# Fitting a minibinder to a bacterial phosphohydrolase

The site on this bacterial phosphohydrolase mixes aromatic rings with charged side chains and exposed loop backbone. A binder must cover greasy surface while finding partners for the polar groups it separates from water. All structures and binding effects here come from computation, and none has been tested experimentally.

Target sequence: MVAFSAALLLYRETDTGIEVLLGHPGGPFWARKDDGAWSIPKGEYQPDESAWDAARREFEEETGHRPPDGTPIDLGELRQPSGKRIHAYAMCGELDPATATSNTFDLEWPRGSGSFTSFPEIDRVEWFTTGEARSKLVTGQRPFIDRLEEGIT

Starting binder, 88 residues: GLQDIIELVEGYLKEAQSKPPSPDNDMDIIAVKEALESLQLAKKYKEEGEFKKAASMIDYVKGLKKAKANNDMASHILSIVIPKLNAL

Each round mutates the reference, meaning the best design so far, and mutations carry forward only when they produce a new reference. Target residues are marked as such; all others belong to the binder.

## The central helices

Problem 1. What does Y60→I + L64→Y do in helix 3?

Solution. Predicted affinity falls sharply. Y60 lies against target L107, E108 and R111, whereas I60 reaches only target E108. Y64 keeps leucine's contact with target F29 and adds target L107. That addition may not replace a broad ring at 60, though either mutation could be responsible.

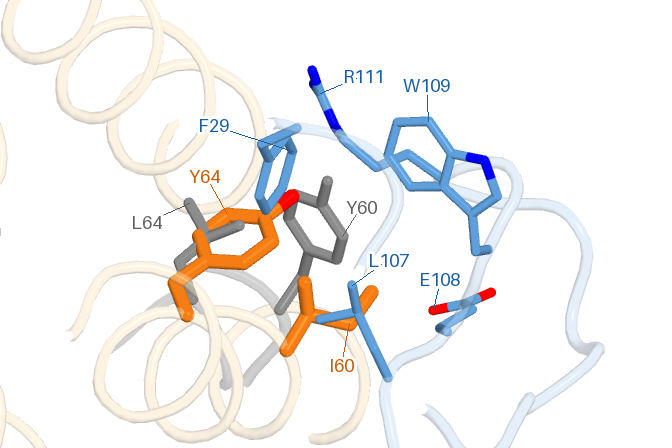
Y60→I + L64→Y near target F29, L107, E108 and R111, with old side chains gray, new ones orange and target residues blue. Each close-up shows one of several predicted models, with close polar atoms joined by dashes; only those that persist from model to model count as bonds in the text.

Problem 2. How does E37→A + K66→T fare?

Solution. The pair is predicted to diminish binding. E37 loses its salt bridge to target R111, while K66 loses its bridge to target E121 and its packing against target F105. The hydrogen bond from S38 to target R111 also goes. Short, neutral replacements probably lack the necessary reach and charge.

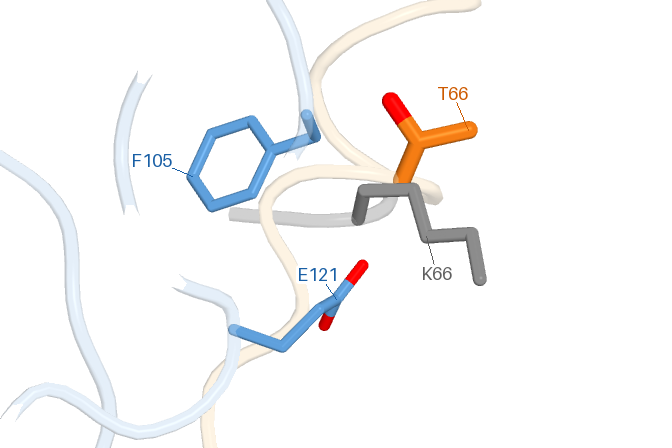
K66→T beside target F105 and E121.

## Around the start of helix 4

Problem 3. What follows from K65→A + D72→T?

Solution. This is predicted to be strongly deleterious. In the reference, K65 only grazes target E44, but D72 rests against target Q80 and hydrogen-bonds to both backbone and side chain of target S82. Disrupting those bonds is a plausible cause, although the mutant cannot be placed reliably enough to read its contacts.

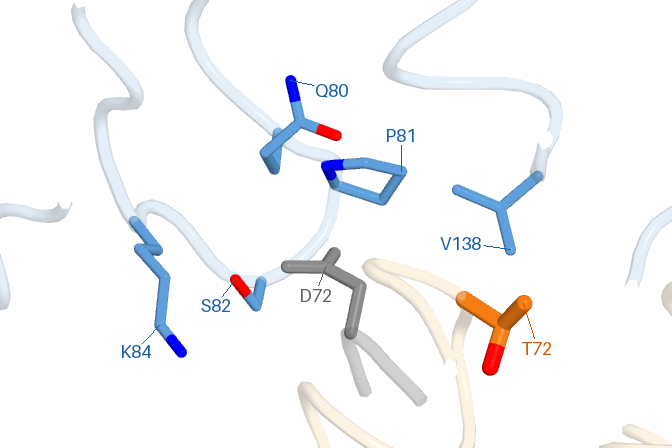
D72→T near target Q80, P81 and S82.

Problem 4. What about D72→G + H76→Y?

Solution. Predicted affinity falls. Glycine gives up the hydrogen bonds to target S82, while Y76 leans on that serine as histidine does. The salt bridge from K66 to target E121 also disappears. Loss of the aspartate's carboxylate seems the likelier cause.

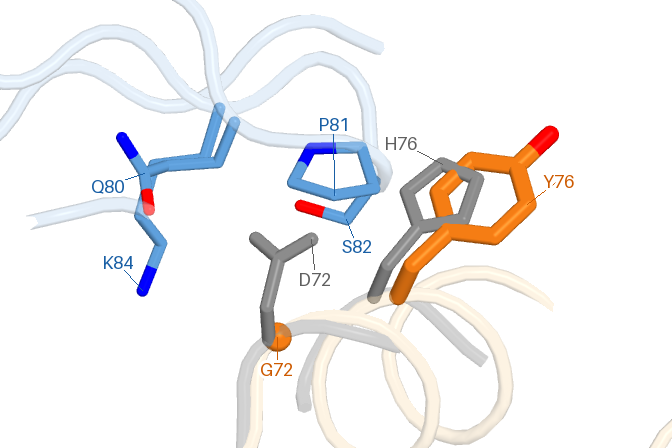
D72→G + H76→Y near target Q80, S82 and K84.

## The faces of helices 2 and 3

Problem 5. How does E37→L + Y60→F affect binding?

Solution. It is predicted to be deleterious. F60 keeps tyrosine's contacts and adds target W109. L37 still touches target R111 but cannot form a salt bridge, and S38 loses its hydrogen bond there. Extra packing apparently fails to compensate for the arginine's lost polar partners.

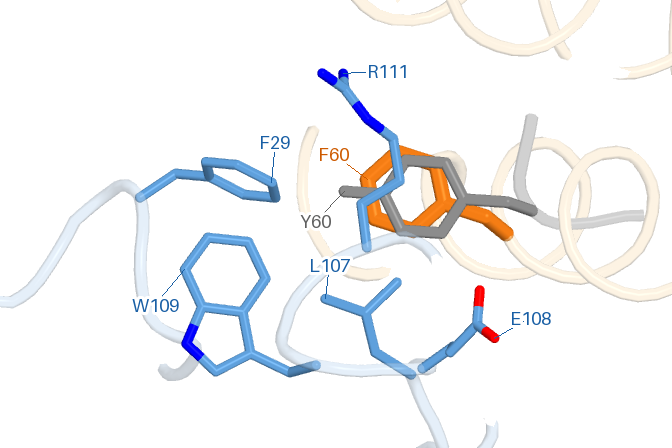
Y60→F among target L107, E108, W109 and R111.

Problem 6. What happens with D24→E + G63→R?

Solution. Predicted affinity rises, and this becomes the reference. Where G63 scarcely reaches target L107, R63 packs against target L107 and F116 and hydrogen-bonds to the backbone of target D106. Arginine's hydrocarbon stem and polar tip suit such mixed surface. E24 lacks aspartate's hydrogen bonds to target T139 in this model, so position 63 is the likelier, though unproven, contributor.

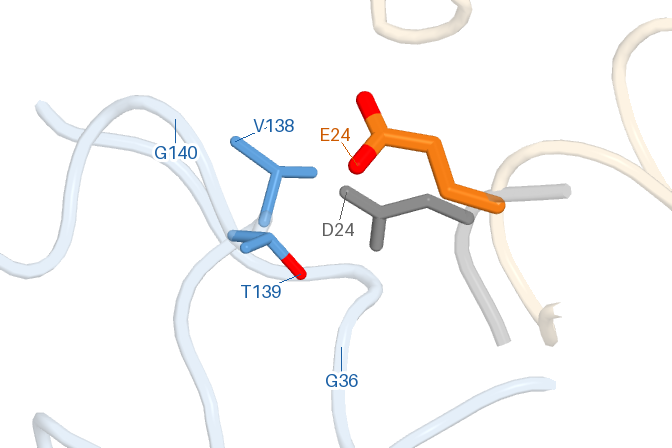
D24→E beside target V138, T139 and G140.

Problem 7. Where does E34→D + Y60→S lead?

Solution. The pair is predicted to diminish binding greatly. In the reference, E34 lies against target F29 and forms a salt bridge with target R111, which Y60 also contacts. The mutant has no dependable modeled placement, but shortening both side chains plausibly undermines this patch.

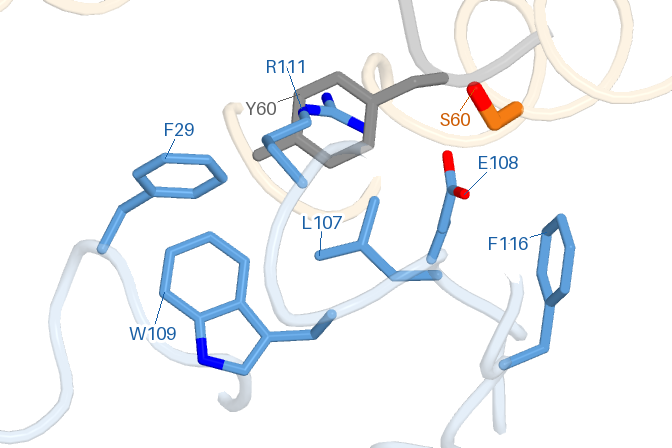
Y60→S near target L107, E108 and R111.

## Around the target's aromatic loop

Problem 8. What is the effect of R63→Q + N70→H?

Solution. Predicted affinity falls. Q63 keeps contact with target F116, leaves target L107, and shifts its hydrogen bond from the backbone of target D106 to that of target E108. In the binder's loop, H70 bonds to target S39 but loses asparagine's contact with target W30 and its bond to the backbone of target A37. A ring may fit here less well than a small amide.

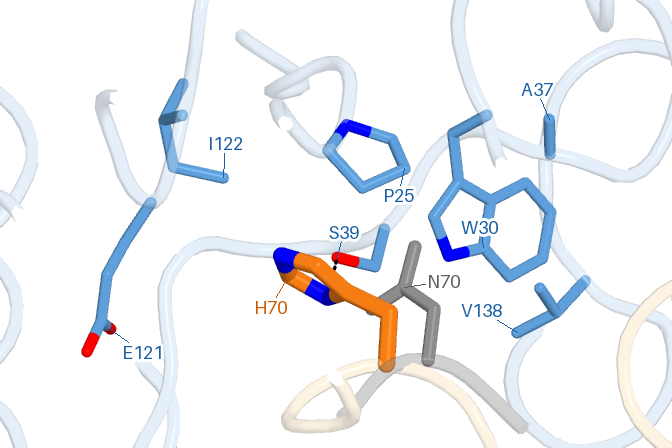
N70→H among target P25, W30, A37 and S39.

Problem 9. How does E34→W + S56→A fare?

Solution. It is predicted to be strongly deleterious. W34 packs against target F29, W109 and R111 but forfeits the salt bridge to that arginine. S56 has little target contact to lose, so the missing charge or added bulk at 34 is the main suspect.

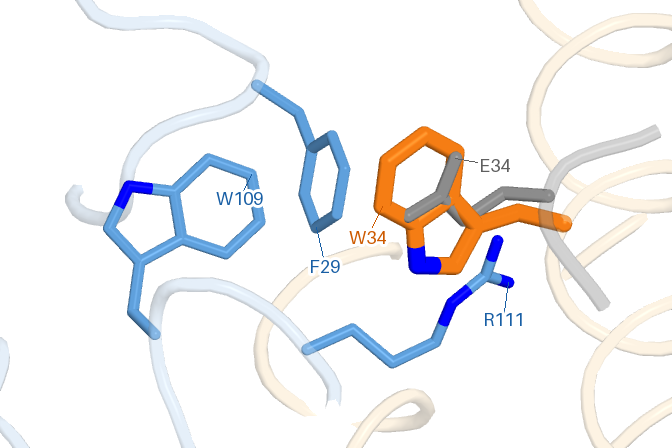
E34→W beside target F29, W109 and R111.

Problem 10. What does K68→F + P83→A do?

Solution. The pair is predicted to boost binding greatly and joins the reference. Like lysine, F68 contacts target F29, but it offers an aromatic face without a charge to bury. Position 83 makes no lasting target contact before or after; removing proline may steady helix 4, where D72 and M73 gain packing against target Q80 and P81, respectively. The two contributions cannot be separated.

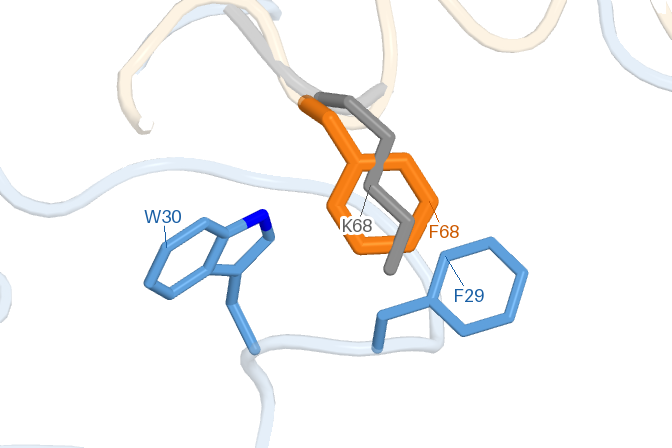
K68→F beside target F29 and W30.

Problem 11. What follows from A67→I + D72→M?

Solution. Predicted affinity falls. I67 keeps alanine's contacts and adds target L107, but nearby R63, K66 and N70 each lose some packing, perhaps through crowding. M72 touches target Q80, P81 and G140 without replacing the hydrogen bonds to target S82, again suggesting that aspartate matters here.

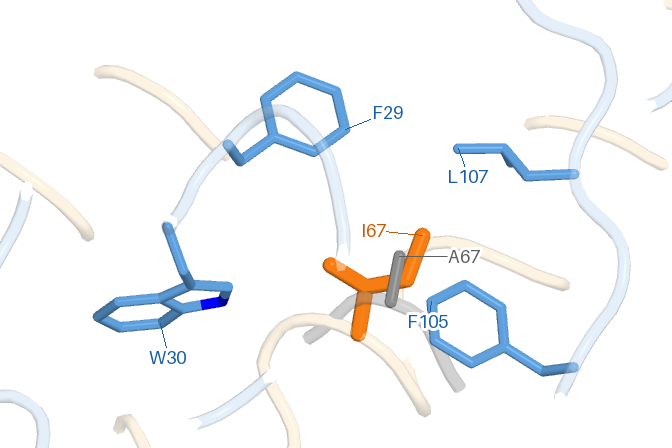
A67→I among target F29, W30, F105 and L107.

## The rim and beyond

Problem 12. What happens with S56→A + H76→Y?

Solution. The pair is predicted to be neutral, so the reference stays. Neither residue at 56 holds a target contact, and either ring at 76 rests on target S82. This tolerance points toward D72→G and E34→W as the costly mutations in rounds 4 and 9.

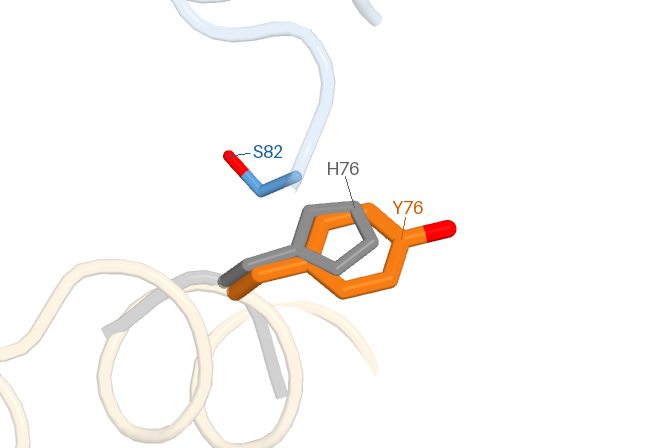
H76→Y beside target S82.

Problem 13. How does A55→K + L78→A affect binding?

Solution. Predicted affinity is essentially unchanged, and neither mutation is kept. Both positions lack persistent target contact before and after, which probably explains their tolerance.

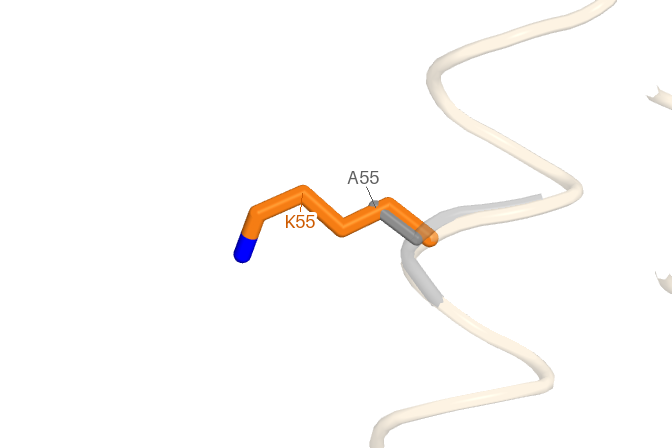
A55→K, with no target residue close enough to draw.

## Partners for the target's backbone

Problem 14. What about R63→Q + L78→A?

Solution. This is predicted to be neutral and is not carried forward. Q63 loses target F116 but still packs against target L107, bonding to the backbone of target E108 instead of target D106. Position 78 stays out of contact. Positive charge at 63 therefore seems dispensable, making N70→H the likelier liability in round 8.

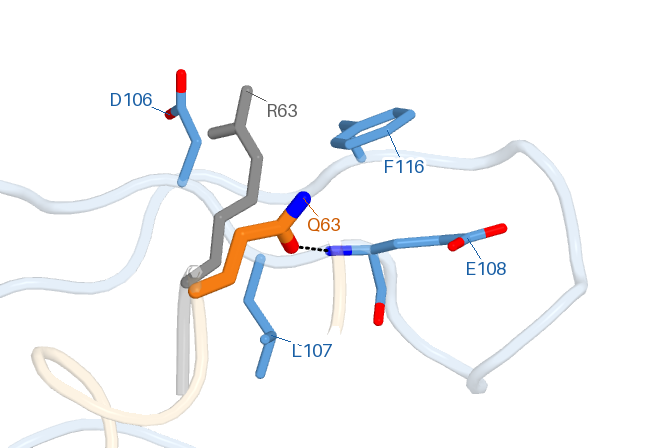
R63→Q near target D106, L107, E108 and F116.

Problem 15. What is the effect of E24→D + N70→Q?

Solution. Predicted affinity holds about level, leaving the reference in place. In the current reference, E24 hydrogen-bonds to both side chain and backbone of target T139; D24 keeps the side-chain bond. Q70 retains target P25 and S39 while losing target W30 and A37. H70 shows that same pattern, so these contacts alone do not explain the different outcomes.

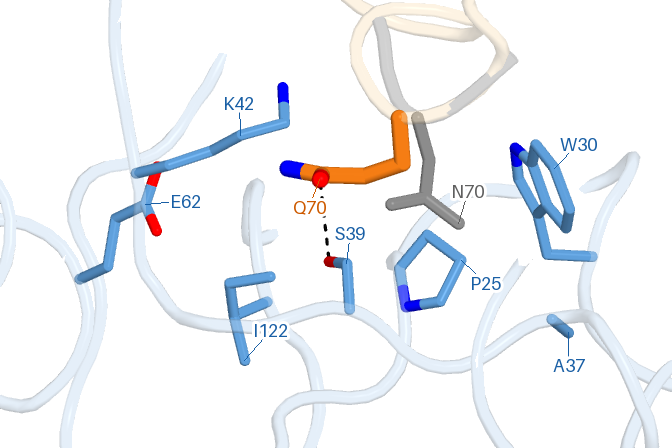
N70→Q among target P25, W30, A37 and S39.

## The whole interface

The best design is the reference from round 10, carrying D24→E + G63→R + K68→F + P83→A. Its predicted binding is far better than the starting binder's, and its interface is modeled with confidence.

Final sequence: GLQDIIELVEGYLKEAQSKPPSPENDMDIIAVKEALESLQLAKKYKEEGEFKKAASMIDYVKRLKKAFANNDMASHILSIVIAKLNAL

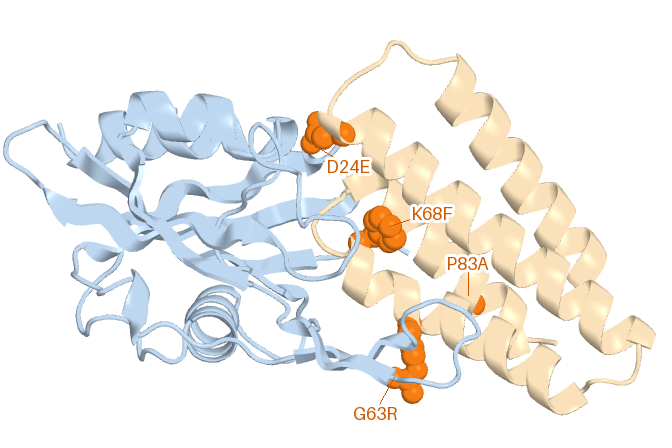
The final complex, with the target pale blue, the binder pale orange and side chains that differ from the start as orange spheres.

The predictions favor hydrophobic packing flanked by specific polar partners. Around target F29 and W30, that means nonpolar surface from M27, L64, a small A67 and an aromatic F68, the last tested only alongside helix-friendly A83. Target R111 appears best served by glutamates at 34 and 37 and a ring at 60, while K66 complements target E121.

The favored designs also have aspartate at 72 for target S82, an amide at 70, either acid at 24, and arginine or glutamine at 63 to reach the target's backbone. Positions 55, 56, 76 and 78 tolerate the replacements tried.

Because mutations come in pairs, these assignments remain inferences. The predictions argue against shrinking residue 60, stripping charges from 34, 37, 66 or 72, or trading salt bridges and hydrogen bonds for more hydrophobic contact.